Interviewer: A leucine sits exposed on a helix of the target, a sulfurtransferase from Gammaproteobacteria, with acidic residues nearby.

The target sequence is: MLNSPFSTIVSPQQLQQLLAQNASQCCLLDCRFSLADKGYGRRLYGEGHIAGAHYLDLDDDLASPVAPGTGRHPLPDMDALMARLRACGIDAARQVVVYDDCGGAMAARAWWLLRGLGLASVAVLDGGIGAWVAEGGALNAEIPVAAESSWQGEWSATGVLDSTAVEENLLSDQLILVDARSAERFRGEQEPIDPVAGHVPGALNRPLGDNLQQGRFKNPQQLKDEWNSLLGGRNANLVVHMCGSGITACHNLLSMQIAGLDGAELYPGSWSEWIQDPLRPVATGPA

Our starting minibinder, 91 residues long, is: MARTFYERLRRRANEREARLIGKAAERFFGSPEEFEAFGRILEERLEGDVDELLEDFRRFWRERGRQFESNNEEELVKYMIRLLLRVFRRR

Backbone model:
């Protein structure tokens, strides 16, 4: 019976309307996180969150531990993630809304993972918890208790490339690697996080901040025009997104989906994995 | 008893290395004979560093009317050289 209208982004006003009509039709996930302070998201969640929201931790729920040769945020154990989502009451018939406080940079990782598990009605709250509050949305500190759902998902790895595939692409040049890191990191001018500066040779750069205007996603037509300009008329399904560790690349994936540009893939290992093998080439300067 | 550079390469390289080197050979050489010729130069200079072999490659291309058109292309040739050195230096 239920049609869930949102598969990319949802506004605070739209979310208020959904909750007012039937709050039991929505599952909310708080994805606030800081790389510099691992307790940040849980602390802010405890101080206040959108009523009914469960907390998902980037490191504990949306990634797995670093291992030799991996990037800094390997994909999670999918059985464990599915169990966590069922415990949050996630059901394919309900609208899932994920949010953060950083323009969707963290929430987009959850969005991408949940869609990869087969959930279609997953949207990022446009403008995050800040826009929610600014538009009169309520917060509380109550930790919700959900009835565990019986939902069964299945992970699809068809949209995922590993470092071997990216290395082969260096020479075949059939895919378009797009790096979501800042221009300064891409050019090799500033590298505060990783021990090697630069980018994968042949990659294009679209910093995730270019997807936003005043903390909200640009409209679909503007995003489409900007993506088409960057790609030079090449098809979006040739695109492979990356960043430092596979988190903010999901923001570029989401922005393409908002633009109606389908079929792009993710290189989850990203720059942090690429540099683990000194044999792999490094470029500096502009694309 | 491998007679060609390519046969010696195939005996030493694992499947991943063979695929990458094969793609590089297709990209940077006009024929299997050219790849063979450069491969023999590389084998005689396995103790040389990547920059020395890059200069050998630059000369090899120049003799055939080619030169690097970008820093990106130069980095990809260095990558090929590093792959080949890894394969032939392995005990």
């Amino acid at each position: 019976m239920l049609n869930s209208p949102f598969s990319t982004i949802v506004s605070p006003q739209q979310l208020q309307q959904l909750l007012a009509q039937n709050a039991s039709q929505c599952c909310l996930l708080d994805c606030r996180f800081s790389l510099a302070d691992k307790g940040y998201g849980r602390r802010l969640y405890g101080e206040g969150h959108i009523a009914g929201a469960h907390y998902l931790d980037l490191d504990d729920d949306l990634a797995s531990p670093v291992a030799p040769g991996t990037g800094r945020h390997p994909l999670p154990d999918m059985d464990a993630l599915m169990a966590r989502l069922r415990a949050c009451g996630i059901d394919a018939a309900r609208q899932v809304v994920v949010y953060d406080d950083c323009g969707g940079a963290m929430a987009a990782r959850a969005w991408w993972l949940l869609r990869g598990l087969g959930l279609a009605s997953v949207a990022v709250l446009d403008g995050g918890i800040g826009a929610w509050v600014a538009e009169g949305g309520a917060l509380n500190a109550e930790i919700p208790v959900a009835a565990e759902s019986s939902w069964q998902g299945e992970w699809s790895a068809t949209g995922v490339l590993d470092s071997t595939a990216v290395e082969e692409n260096l020479l075949s040049d059939q895919l378009i690697l797009v790096d979501a890191r800042s221009a300064e990191r891409f050019r090799g001018e500033q590298e505060p996080i990783d021990p090697v500066a630069g980018h994968v040779p042949g990659a294009l750069n679209r910093p995730l901040g270019d997807n936003l205007q005043q903390g909200r996603f640009k409209n679909p037509q503007q995003l489409k025009d900007e993506w088409n300009s960057l790609l030079g008329g090449r098809n979006a399904n040739l695109v492979v997104h990356m960043c430092g560790s596979g988190i903010t690349a999901c923001h570029n994936l989401l922005s393409m989906q908002i633009a109606g540009l389908d079929g792009a893939e993710l290189y989850p290992g990203s720059w942090s994995e690429w540099i683990q093998d000194p044999l792999r080439p490094v470029a500096t300067g502009p694309a | 008893m491998a007679r060609t550079f390519y046969e010696r390469l195939r005996r030493r390289a694992n499947e991943r290395e063979a695929r990458l080197i094969g793609k590089a050979a297709e990209r940077f050489f006009g024929s299997p004979e050219e790849f063979e010729a450069f491969g023999r130069i590389l084998e005689e200079r396995l103790e040389g560093d990547v920059d020395e072999l890059l200069e050998d490659f630059r000369r090899f291309w120049r003799e055939r009317g080619r030169q690097f058109e970008s820093n990106n292309e130069e980095e990809l040739v260095k990558y090929m050289i590093r792959l080949l050195l890894r394969v032939f230096r392995r005990r």

How do they meet?

Designer: That leucine, Leu171, faces binder helix 2, as does Glu168. Binder helix 5 covers Leu170 and the loops around Pro201 and Leu279. Residues numbered above 91 are always the target's, and the others we discuss are the binder's. All structures and binding changes here are computed predictions of each variant's interface, not measurements.

Interviewer: Take R86M. Arg86, on helix 5, rests against Leu279.

Designer: The ranking hardly moves, so the baseline stays. Methionine also reaches Leu279, suggesting that this contact needs no charge.

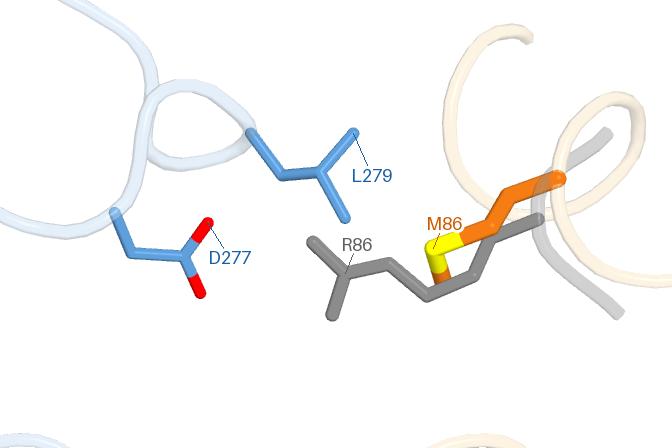
R86M near Asp277 and Leu279, with the old side chain gray, the new one orange and target residues blue. Throughout, dashed lines are the polar contacts of just the one model drawn; the discussion ignores those that don't recur across predictions.

Interviewer: What about R27K+L76V? Arg27, on helix 2, hydrogen-bonds to the backbone of Leu170 and Leu171, while Leu76, on helix 5, touches Leu170.

Designer: The predicted effect is positive, and this becomes the baseline. Lys27 lies against Leu171 without those hydrogen bonds, and Val76 still meets Leu170. The contacts don't explain the gain, and neither substitution can be credited alone.

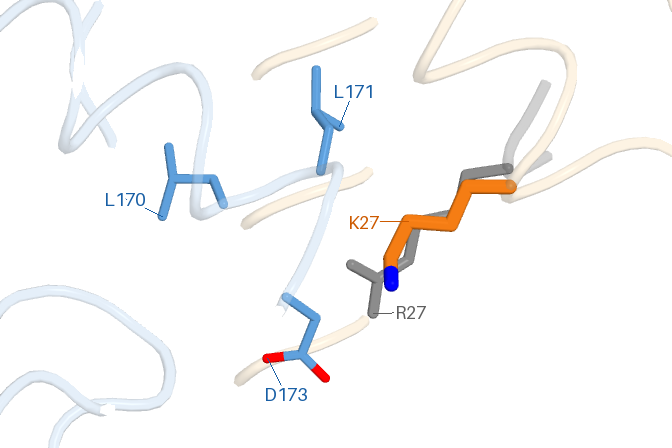
R27K beside target Leu170, Leu171 and Asp173.

Interviewer: And V76T, at that same contact with Leu170?

Designer: It ranks worse, so valine stays. Threonine is similar in shape and keeps the contact, but its hydroxyl is probably poorly suited to a hydrophobic neighbor.

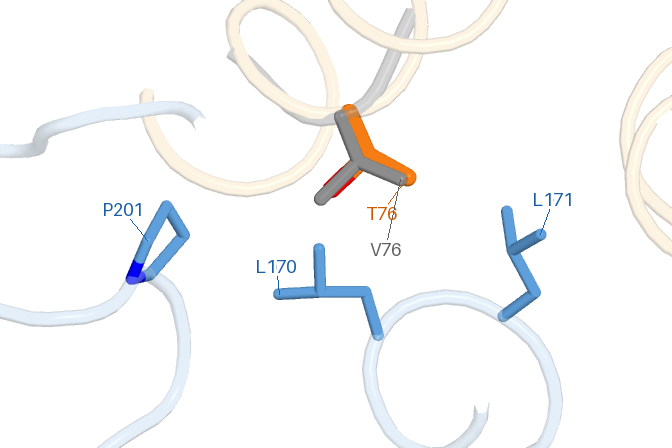
V76T with target Leu170, Leu171 and Pro201.

Interviewer: N72D changes a helix 5 asparagine that leans on Pro201.

Designer: That design ranks better and is carried forward. Asp72 keeps Pro201, touches Ala283, and hydrogen-bonds to His199 and the Gly202 backbone. A carboxylate is a strong hydrogen-bond acceptor, which likely helps secure the helix against this loop.

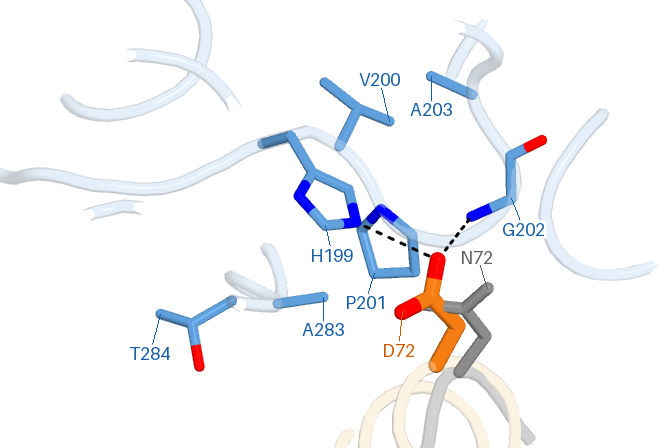
N72D among target His199, Pro201, Gly202 and Ala283.

Interviewer: On helix 2, how does L20M+A24Y fare? Both original residues touch Leu171, and Leu20 also meets Glu168.

Designer: It ranks far worse and is dropped. No reliable bound arrangement emerges. Tyrosine may be too bulky for alanine's space, though its effect isn't isolated.

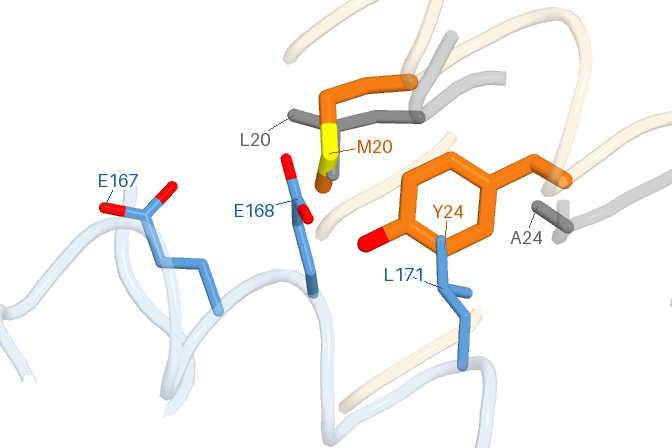
L20M+A24Y near target Glu167, Glu168 and Leu171.

Interviewer: Consider F28Y+D72Q+E75M+R86L. Phe28 grazes Leu171, Asp72 holds the His199 loop, Glu75 lies against Val282 and Ala283, and Arg86 now just brushes Leu279.

Designer: The predicted effect is strongly negative, so none is kept. Gln72 touches Pro201 but loses aspartate's hydrogen bonds. That loss may outweigh the packing of Tyr28 on Leu171, Met75 on Pro201 and Ala283, and Leu86 on Leu279.

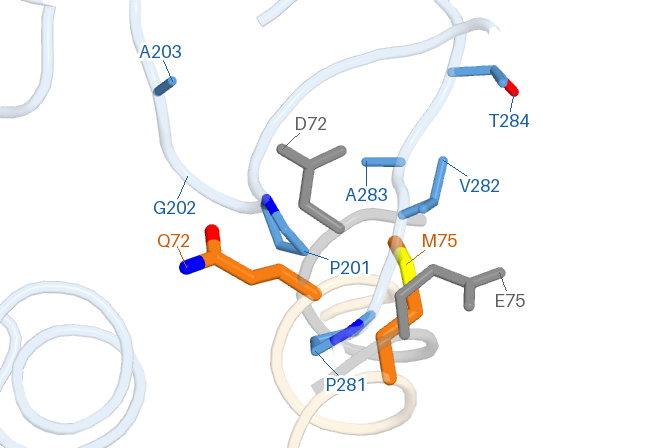
D72Q+E75M with target Pro201, Gly202, Val282 and Ala283.

Interviewer: W61L+Q67K alters helix 4 and a loop, at positions with no lasting target contact.

Designer: The predicted effect is neutral, leaving the baseline in place. The new residues don't engage the target either, which is presumably why.

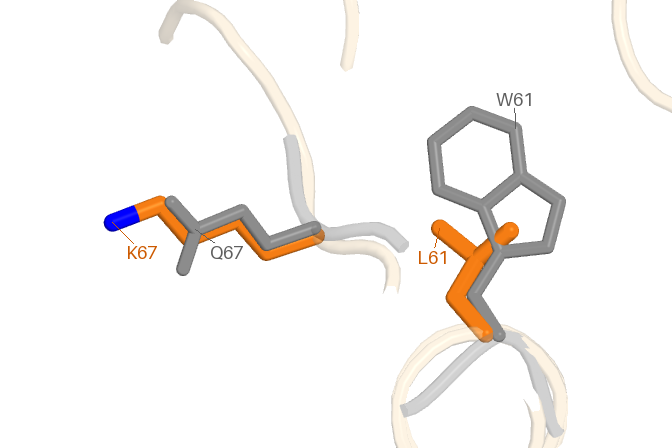
W61L+Q67K, with no target residue close enough to draw.

Interviewer: What of Y79F+R86K? Tyr79, on helix 5, hydrogen-bonds to Glu167 and nestles among Leu170, Leu279, Arg280 and Pro281. Arg86 skims Leu279.

Designer: It ranks about level and isn't adopted. Phe79 retains Leu170, Leu279 and Pro281, and Lys86 meets Leu279. The ring seems to matter more than its hydroxyl.

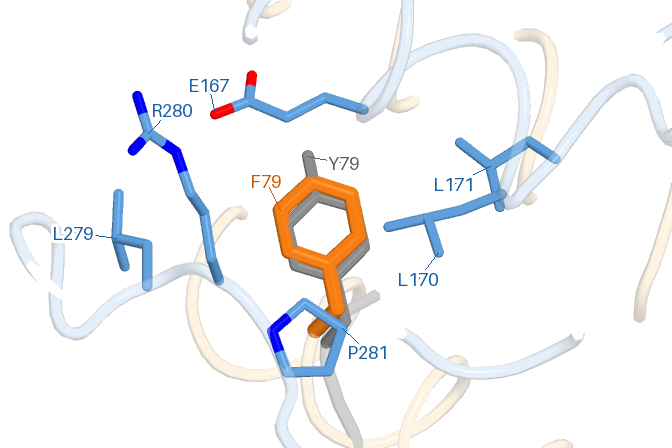
Y79F among target Glu167, Leu170, Leu279 and Pro281.

Interviewer: Now L20M+K23A+K27E+R82L. Leu20, Lys23 and Lys27 surround Leu171, with Lys27 now salt-bridged to Asp173. Arg82, on helix 5, touches Leu279 and bonds to its backbone.

Designer: This ranks worse and is set aside. Met20 and Ala23 still reach Leu171, but Glu27 scarcely does and loses the salt bridge, while Leu82 gives up the backbone bond. Putting an acid near Asp173 plausibly contributes.

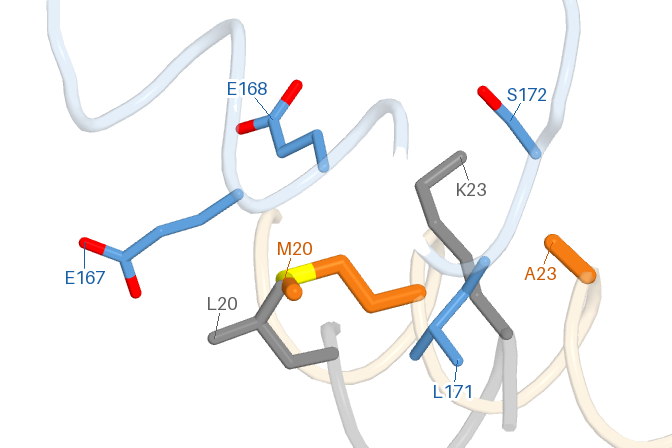
L20M+K23A facing target Glu167, Glu168, Leu171 and Ser172.

Interviewer: And R16T+L20N+Y79N+R82H? Arg16, on helix 2, touches Thr164 and pairs with Glu167. Leu20 covers Glu168 and Leu171, Tyr79 spans Leu170 and the Leu279 loop, and Arg82 bonds to that loop.

Designer: The predicted effect is sharply negative, and the baseline stands. The binder has no dependable placement, so new contacts can't be read. Removing a salt bridge and large hydrophobic side chains together probably strips too much from both helices.

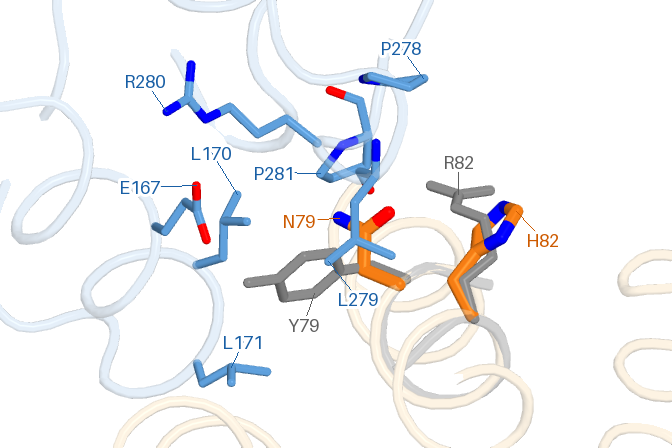
Y79N+R82H laid onto the earlier design's pose, near target Glu167, Leu170, Leu279 and Pro281.

Interviewer: Then L20K+K27G+R82I+R86M. Leu20 and Lys27 flank Leu171, Lys27 pairs with Asp173, and both arginines reach Leu279, Arg86 only lightly.

Designer: It ranks far worse and is discarded. Lys20 gains a salt bridge to Glu167 and Met86 meets Leu279, but Gly27 loses touch with the target and Ile82 only grazes it. Glycine may also loosen helix 2.

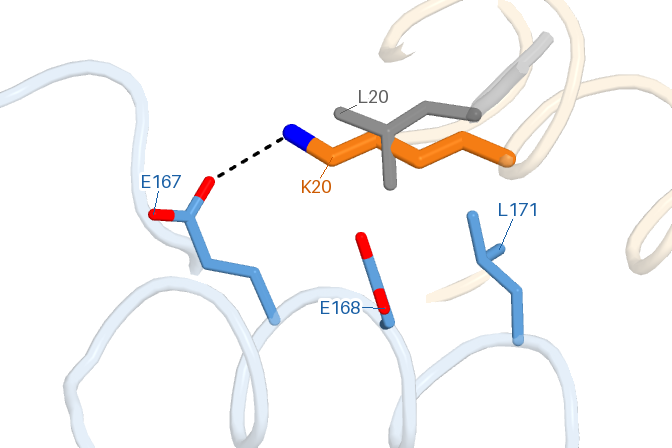
L20K beside target Glu167, Glu168 and Leu171.

Interviewer: How about K23L+R40A+E75Q+Y79F? Lys23 touches Leu171, Arg40 on helix 3 has no stable target partner, Glu75 meets Val282 and Ala283, and Tyr79 bonds to Glu167 from its hydrophobic patch.

Designer: The predicted effect is positive, making this the baseline. Leu23 covers Leu171 and Ser172, Phe79 adds Leu171 while losing the hydrogen bond, Gln75 keeps the same neighbors, and Ala40 stays uninvolved. More hydrophobic cover around Leu171 could explain it, but the credit belongs to the set, especially as Y79F appears earlier in a neutral design.

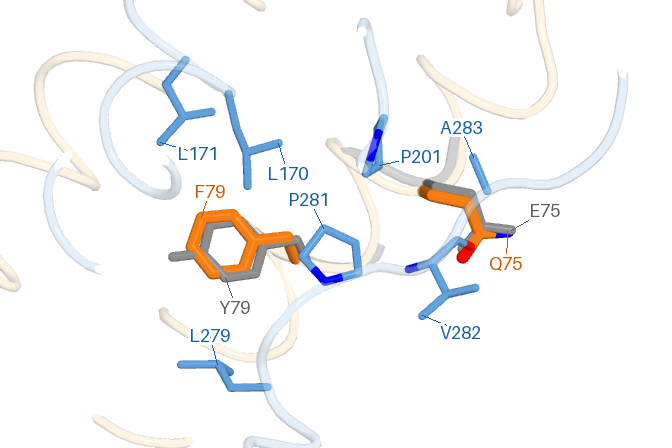
Y79F+E75Q with target Leu170, Leu171, Pro281, Val282 and Ala283.

Interviewer: L23F replaces that leucine over Leu171 and Ser172.

Designer: The ranking is essentially unchanged, so leucine remains. Phenylalanine touches the same residues, while Phe79 and Arg82 lose their packing against Leu279. Extra bulk apparently offers no net benefit.

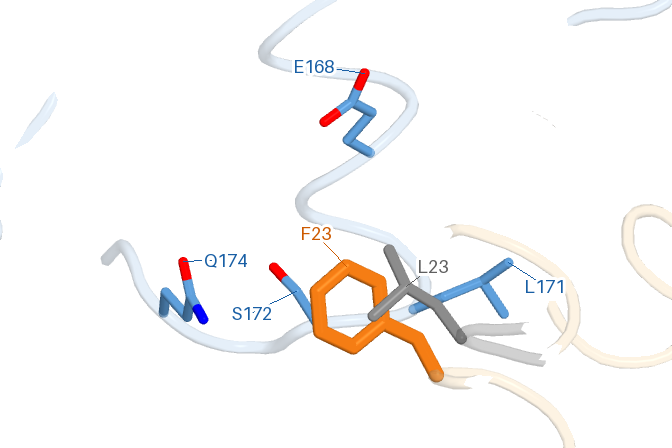
L23F near target Glu168, Leu171, Ser172 and Gln174.

Interviewer: What happens with R16H+L23G+A24E+R82A? Arg16 engages Thr164 and Glu167, Leu23 and Ala24 touch Leu171, and Arg82 meets Leu279 while now bonding to the Pro278 backbone.

Designer: A large negative effect is predicted, and the baseline holds. His16 hydrogen-bonds to Glu167 and Glu168 in place of the salt bridge. Gly23 loses contact, Glu24 brings charge against Leu171, and Ala82 hardly reaches Leu279. Lys27 also loses Asp173. Disrupting Leu171's surroundings is one likely cause.

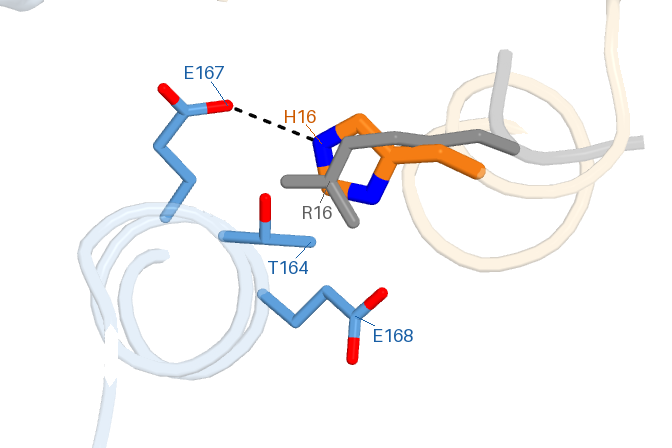
R16H beside target Thr164, Glu167 and Glu168.

Interviewer: And R82I+R86N? Arg82 has those Pro278 and Leu279 contacts, and Arg86 brushes Leu279.

Designer: It ranks about the same, so both arginines stay. The replacements only skim Leu279, suggesting that Arg82's backbone bond is dispensable.

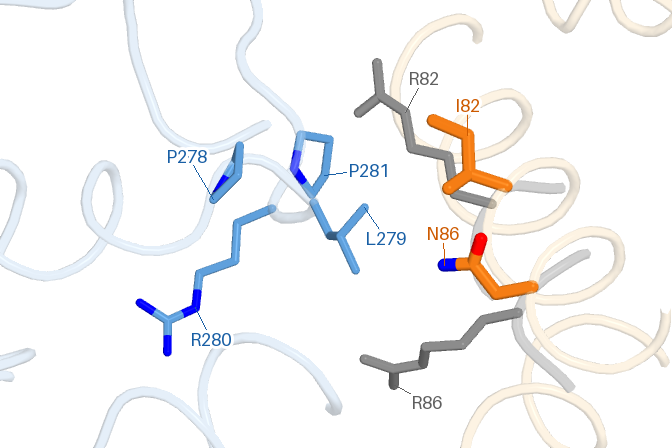
R82I+R86N along target Pro278, Leu279, Arg280 and Pro281.

Interviewer: F79D changes the residue lying among Leu170, Leu171, Leu279 and Pro281.

Designer: That ranks far worse, with no convincing docked arrangement, and phenylalanine stays. A short, charged side chain probably cannot fill this hydrophobic patch and is costly to bury.

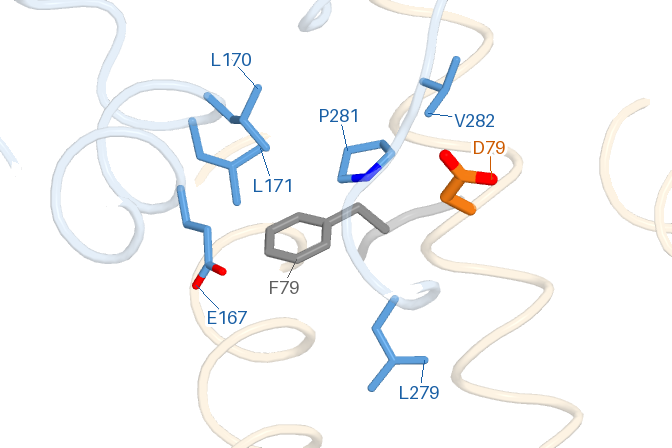
F79D among target Leu170, Leu171, Leu279 and Pro281.

Interviewer: Which design is best overall?

Designer: The one carrying K23L+R27K+R40A+N72D+E75Q+L76V+Y79F. It ranks far better than the start, and its interface is predicted with confidence.

Its sequence is: MARTFYERLRRRANEREARLIGLAAEKFFGSPEEFEAFGAILEERLEGDVDELLEDFRRFWRERGRQFESNDEEQVVKFMIRLLLRVFRRR

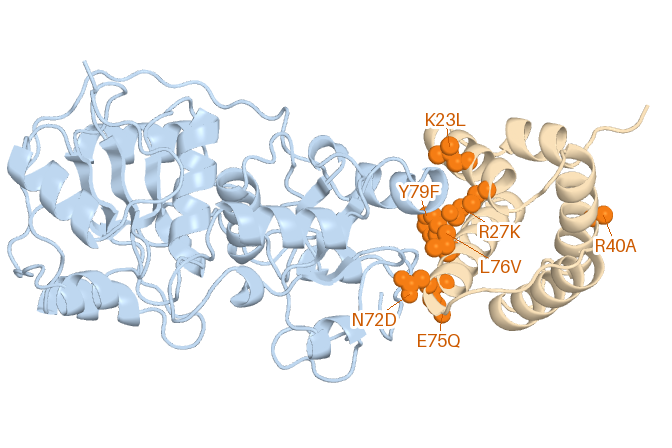
The final complex, with the target pale blue, the binder pale orange and side chains that differ from the start as orange spheres.

Interviewer: So what does this target want from a binder?

Designer: On helix 5, the predictions favor an aromatic ring at 79 between Leu170 and the Leu279 loop, aspartate at 72 for His199 and the Gly202 backbone, and a nonpolar residue such as valine at 76. Single substitutions support each.

On helix 2, where the evidence comes mostly from combinations, they favor surrounding Leu171 with leucine at 20, a hydrophobic side chain at 23 and a small alanine at 24. Basic residues at 16, 19 and 27 complement Glu167, Glu168 and Asp173. Positions 61, 67, 82 and 86 look tolerant.

The predictions argue against aspartate at 79 and threonine at 76 and, less certainly, against bulk or charge at 24, an acid at 27, and glycine in helix 2.